# Mutating a minibinder against a bacterial RCK domain protein

The target was a bacterial RCK N-terminal domain-containing protein: MARVLIVGCGCRGRALAAGLREDGHEVRGTSRSATGCAAIEREGIEAAQADPDRLGTLLAHLADVSVVCWLMGSAEGDGVETVHGPRWQSMVERLVDTPVRGAVYEGAGSVAAPLLEEGAATARKAAHTFRIPVEVVETDPADHPAWLAATRAAVAAVLSR

The starting design was a 90-residue minibinder: MDKQFMEMLQDRLRRALEKYGAKRVAEVADLHIKFLEGLEVLERFEGYKEEIIEKLRKVKKLGEAGASDEALREALREVDAVIERFKAAA

A model of the two together, with the target as the first chain:
């Protein structure tokens, strides 16, 4: 049993939350908007309003969290470069200061491949540089069952380390 | 509160001191104190939880005061000693 924070808890994030709850975990999902948080709450998931481009808003929600899922592989709009670059890097570096056991990075989706490659490189360096496990999910989210299985397995892998 | 969590705590405190220094190790201690204060444990482990929190408060206080690396390492060894007793009892 653990608490998992899903950053970018949209449609696929809510599906992941349901699967993780079947696995016996508690889930907190984030959205930048009140509308997004209402969608999360409607599915019985704890919601937190937070912006991955404003890291302080995320850090407030890390109490009692064991795993952070960075599900931004299909994020749209301004700031996607920052979210996969310096904000993700800062998040990883900050997690070292917290009780969080590790993270899952979504390294596939509609975001441009170079940005996902940069974020995945940051994730792979984390185990070496900061000794915090970060699993990278490269399964195409268009294959929803495979993506869901891989992401649930990534959470389990973080918790087993 | 399991062995893996305690080993991660020890590693994170040491890394904070070695890489960044007193202020960072105080922040790491503070965040773990807050987590442990909200954590329910089996009654037989409550004493260990309280001791670990007490030793972390010393680390936090020394780190906030900018204490020497040697003073901080000594305080970290006190945390390690309680964790080792917990691991033997768990």
């Amino acid at each position: 049993m653990a608490r998992v924070l899903i950053v970018g808890c949209g449609c696929r994030g809510r599906a992941l939350a349901a699967g993780l709850r079947e696995d016996g975990h508690e889930v907190r999902g984030t959205s930048r908007s009140a509308t997004g948080c209402a969608a999360i709450e409607r599915e019985g998931i704890e919601a937190a309003q937070a912006d991955p481009d404003r890291l302080g808003t995320l850090l407030a929600h890390l109490a009692d969290v064991s795993v952070v899922c960075w599900l931004m592989g299909s994020a749209e709009g301004d700031g996607v470069e920052t979210v996969h670059g310096p904000r993700w890097q800062s998040m990883v570096e900050r997690l070292v200061d917290t009780p969080v056991r590790g993270a899952v990075y979504e390294g596939a989706g509609s975001v441009a491949a170079p940005l996902l490659e940069e974020g995945a490189a940051t994730a792979r360096k984390a185990a070496h540089t900061f000794r915090i496990p970060v699993e990278v999910v490269e399964t195409d989210p268009a294959d929803h069952p495979a993506w869901l299985a891989a992401t649930r397995a990534a959470v389990a892998a973080v918790l087993s380390r | 509160m399991d062995k893996q969590f305690m080993e991660m705590l020890q590693d994170r405190l040491r890394r904070a001191l070695e890489k960044y220094g007193a202020k960072r190790v105080a922040e790491v201690a503070d965040l773990h104190i807050k987590f442990l204060e909200g954590l329910e444990v089996l009654e037989r482990f409550e004493g260990y939880k309280e001791e670990i929190i007490e030793k972390l408060r010393k680390v936090k206080k020394l780190g906030e005061a900018g204490a020497s690396d040697e003073a901080l390492r000594e305080a970290l060894r006190e945390v390690d000693a309680v964790i080792e007793r917990f691991k033997a009892a768990a």

The site centred on the target's stretch from R94 to R101, which runs out of a helix into a loop and mixes nonpolar V96 and P99 with charged R94, D97 and R101. Around it lay residues A63 to S66, T129 to I132, and R161.

Every structure and binding effect here came from structure prediction, so each is a plausible estimate rather than a measurement. Each step mutated the template, meaning the best binder so far, and was judged against it.

Step 1. R15Y changed an arginine in the binder's first helix, whose contacts were unknown because the starting design could not be placed reliably on the target. The result was a large predicted gain, and this variant became the template. Y15 lay against the target's V96 and R131 and hydrogen-bonded to the backbone of T129. An aromatic ring probably suited this partly nonpolar patch better than a positive charge beside R131.

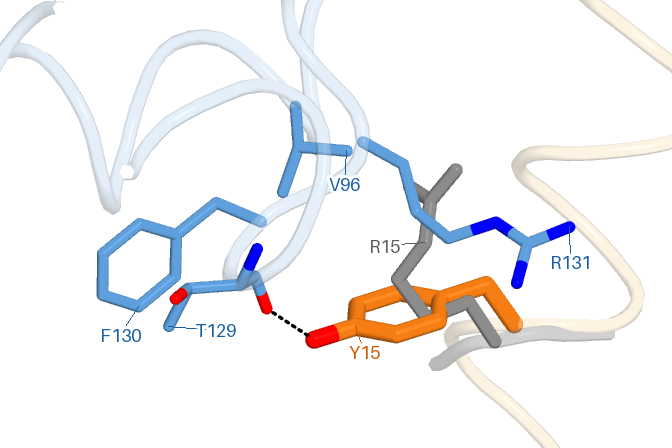
R15Y with target residues V96, T129, F130 and R131; in the close-ups, the old side chain is gray, the new one orange and the target's residues blue. Dashes in these pictures mark polar contacts in a single prediction; some don't hold up in repeat predictions, and the text doesn't count them.

Step 2. F5D+R24L altered both the first and second helices. F5 had rested on the target's P99, while R24 had formed a salt bridge with its D97. The pair was predicted to be very damaging, leaving no dependable binding mode. Placing a charge against proline or removing the salt bridge could each explain that.

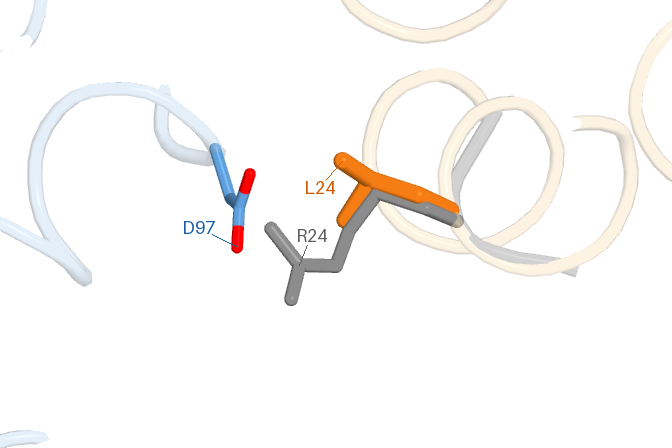
R24L overlaid on the template's pose, beside target D97.

Step 3. D2N+R24K changed two salt-bridging residues: D2, in a binder loop, had paired with target R101, and R24 with target D97. Predicted binding was sharply reduced, and the binder's position became uncertain. Asparagine lacks aspartate's charge, and lysine lacks arginine's broad hydrogen-bonding head, so either mild-looking mutation may have mattered.

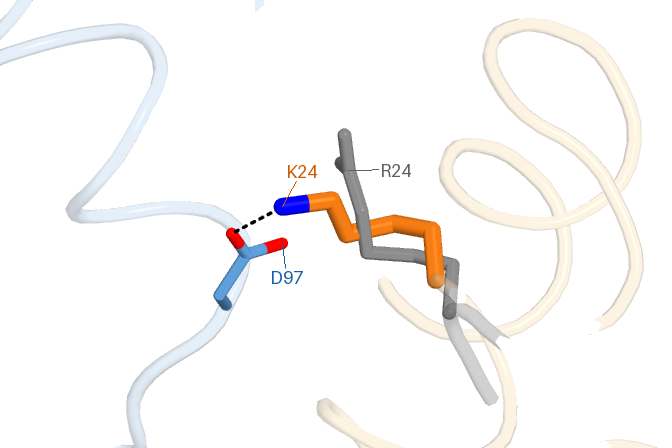
R24K next to target D97.

Step 4. Q4E+D11Y lay in the first helix, where Q4 had grazed the target's R161 and D11 had made a salt bridge with its R131. The variant was predicted to bind much worse. No trustworthy complex emerged, so the contacts could not show which mutation was responsible.

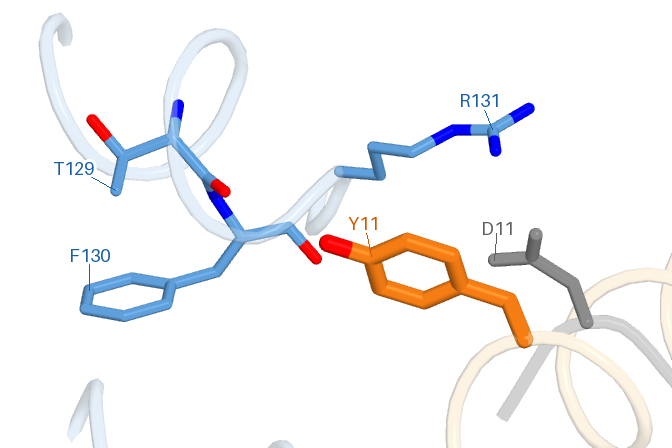
D11Y with target T129, F130 and R131.

Step 5. R12V+L31F replaced an arginine that had touched target V96 and hydrogen-bonded to the backbone of T98 and V100, along with a second-helix leucine that had met target D97 and T98. A large predicted loss followed, with no settled placement. Valine's side chain cannot make those hydrogen bonds, a likely cause, although L31F may have contributed.

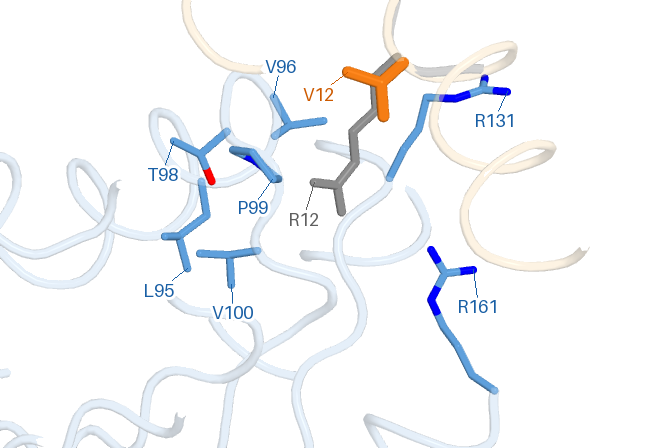
R12V overlaid on the template's pose, among target residues including V96, T98, P99 and V100.

Step 6. D11F+F35R changed the binder's salt-bridge partner for target R131 and a second-helix ring that had lain against target D64 and P99. Together they were predicted to be highly damaging. The binder no longer docked convincingly, perhaps because arginine replaced the ring poorly against proline, though the two effects were not separated.

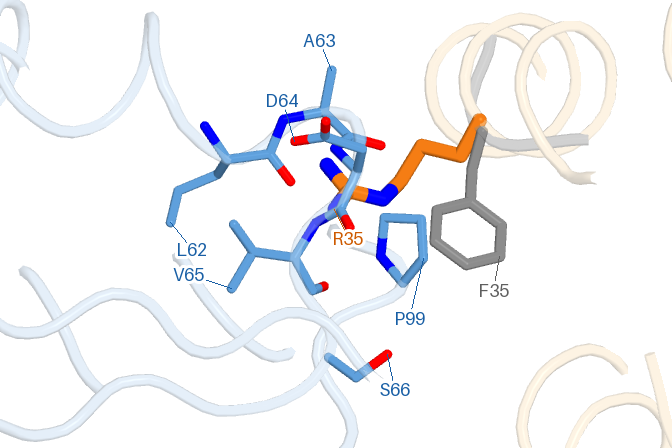
F35R overlaid on the template's pose, with target L62 to S66 and P99.

Step 7. L31Y put a larger, aromatic side chain where leucine had touched the target's D97 and T98. It was predicted to be tolerated, with about the same binding, and the template kept L31. Y31 contacted target A63, T98 and P99 and hydrogen-bonded to the backbone of L59, while binder K34 also reached A63. There was apparently room for a ring, but the new contacts brought no clear benefit.

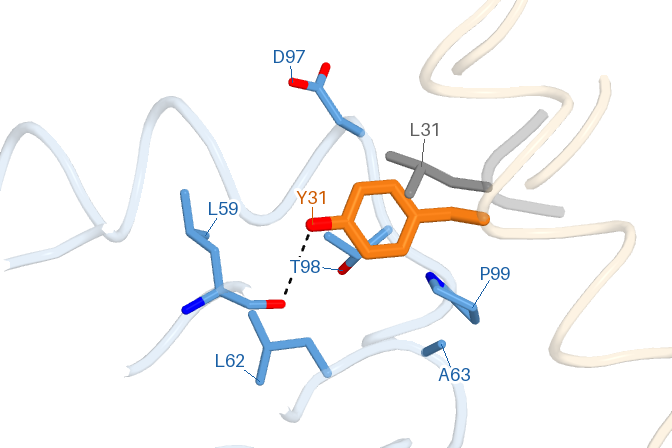
L31Y with target L59, L62, A63 and D97 to P99.

Step 8. H32Q swapped out a second-helix histidine that had sat against target T98 and P99. This mutation alone greatly reduced predicted binding, and no reliable arrangement remained. Glutamine can mimic some of histidine's hydrogen bonding, so the missing feature was probably the flat ring.

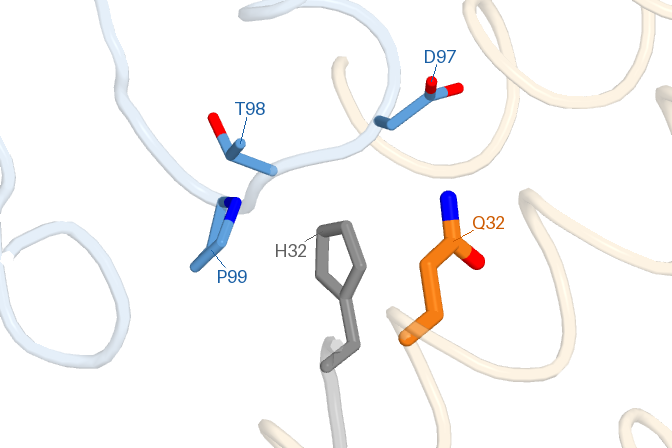
H32Q beside target D97, T98 and P99.

Step 9. H32S placed a small polar residue at that same contact with target T98 and P99. It too was predicted to bind far worse, with no well-defined docking. Serine was presumably too short to fill the space, again pointing to the shape of histidine.

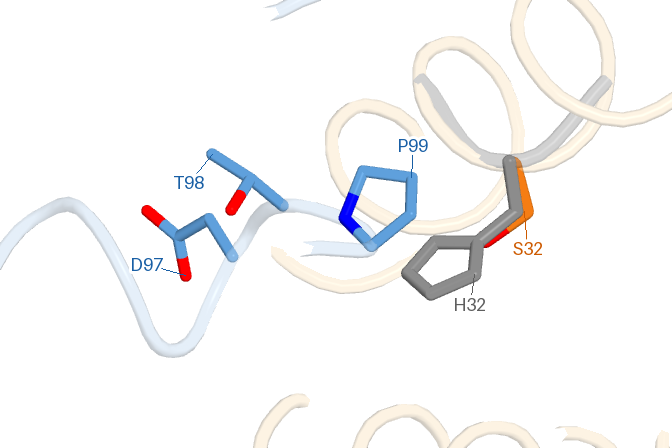
H32S overlaid on the template's pose, near target D97, T98 and P99.

Step 10. M8D+D11F changed two first-helix residues: M8 had leaned on the target's P99 and R101, and D11 had paired with its R131. The combination was predicted to be strongly advantageous and became the template. D8 formed a salt bridge with target R161, and F11 nestled against F130 and R131. Binder Q4 now reached R101, while Y15 traded its contact with R131 for one with F130. A new charge pair and an aromatic cluster plausibly explained the gain, but neither mutation was tested alone. Since D11F also appeared in step 6, either F35R caused that loss or F11 needed D8 alongside it.

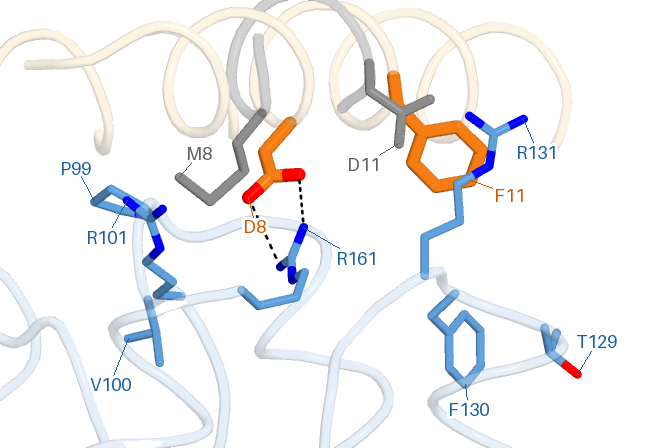
M8D+D11F with target P99 to R101, T129 to R131, and R161.

Step 11. R12H shortened the residue that had touched target V96 and bonded to the backbone of T98 and V100, close to the like charge of R161. The predicted loss was large, and the complex became uncertain. Histidine probably could not span the distance to both backbone groups, outweighing any relief from repulsion.

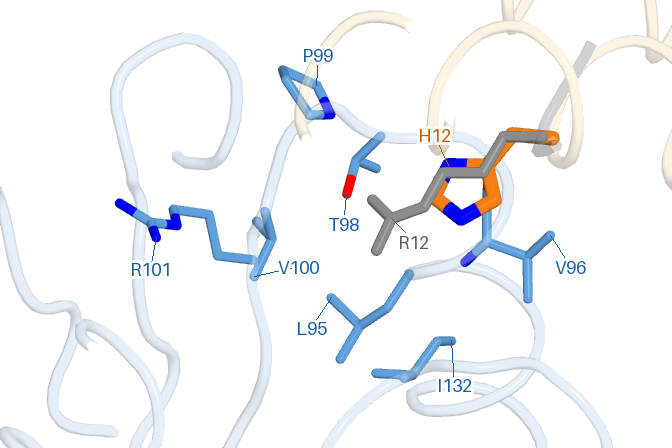
R12H among target residues including V96, T98, V100 and R101.

Step 12. F35Y added a hydroxyl to the ring lying against target D64 and P99. Predicted binding was greatly reduced. Y35 still touched both residues, so the contacts did not explain the result. One possibility is that partly burying a polar hydroxyl was costly.

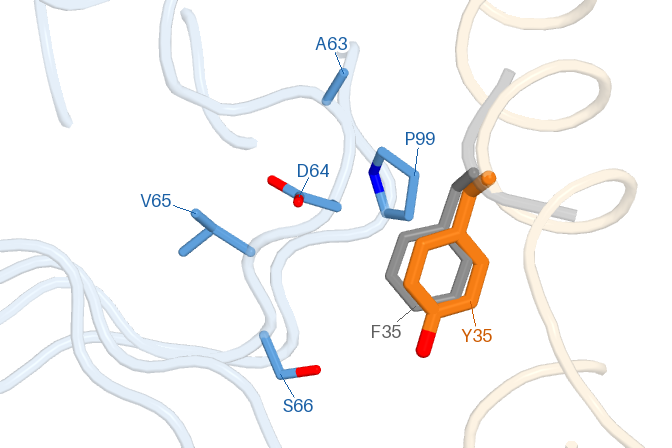
F35Y with target A63 to S66 and P99.

Step 13. F5L+F11V replaced two rings with smaller nonpolar side chains, where F5 had covered target P99 and F11 had met target F130 and R131. The variant was predicted to bind much worse and could not be positioned with confidence. Nonpolar character alone seemed insufficient at one or both positions.

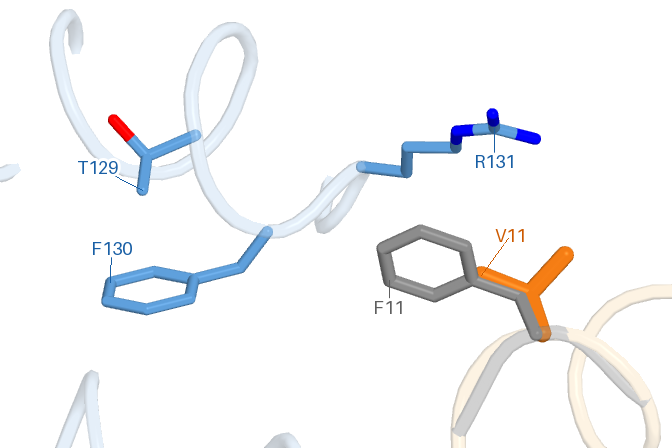
F11V overlaid on the template's pose, with target T129, F130 and R131.

Step 14. E27V removed a second-helix glutamate that had formed a salt bridge with target R94 while sitting near the negative D97. Predicted binding was improved, and the mutation joined the template. V27 made no consistent contact with the target. Relieving repulsion from D97 may have been worth more than the salt bridge.

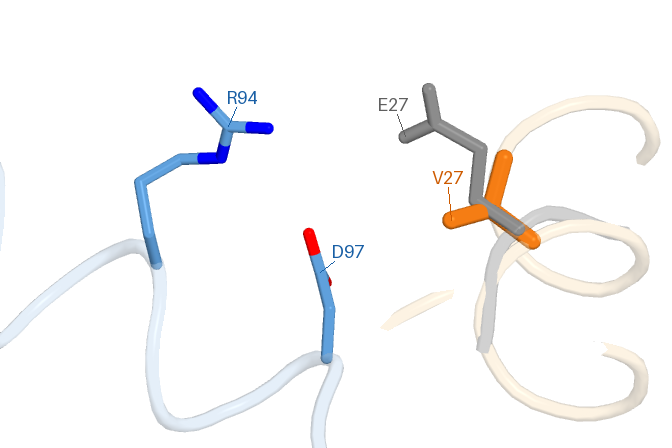
E27V with target R94 and D97.

Step 15. R12W put a bulky ring in place of the arginine that had engaged target V96 and the backbone of T98 and V100. It was predicted to be severely damaging, with no credible binding mode. Like valine and histidine, tryptophan presumably could not reproduce arginine's hydrogen bonds.

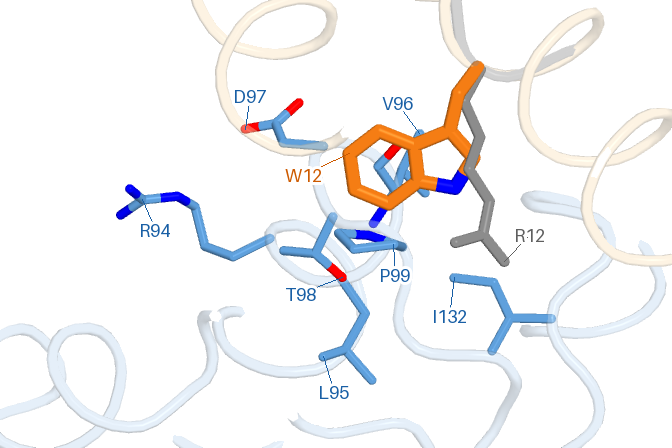
R12W overlaid on the template's pose, with target R94 to P99 and I132.

The best design of the series carried M8D+D11F+R15Y+E27V: MDKQFMEDLQFRLRYALEKYGAKRVAVVADLHIKFLEGLEVLERFEGYKEEIIEKLRKVKKLGEAGASDEALREALREVDAVIERFKAAA

It was predicted to bind far better than the start, with a confidently modelled interface built mainly from its first two helices.

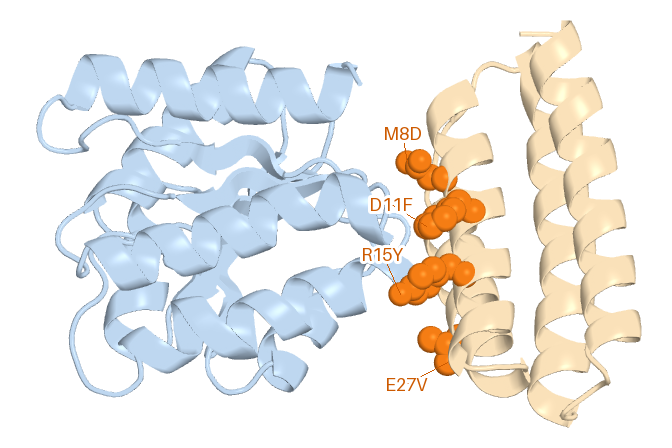
The final complex, with the target pale blue, the binder pale orange and the side chains that differ from the start as orange spheres.

Against this target, the predictions favored rings on two patches. Binder F5, H32 and F35 surrounded the target's P99, while F11 and Y15 covered its F130, with R131 and V96 alongside. The evidence was most direct for Y15, H32 and F35, whose positions were mutated singly. Position 12 called for arginine, apparently to reach the backbone of target T98 and V100, whereas position 31 accepted leucine or tyrosine.

The favored design also matched charges, pairing binder D2 with target R101, D8 with R161 and R24 with D97, although these positions were changed only in double mutations. The predictions argued against arginine at position 15, glutamate at 27 near the target's D97, losing the ring at 32, and adding even a hydroxyl to F35.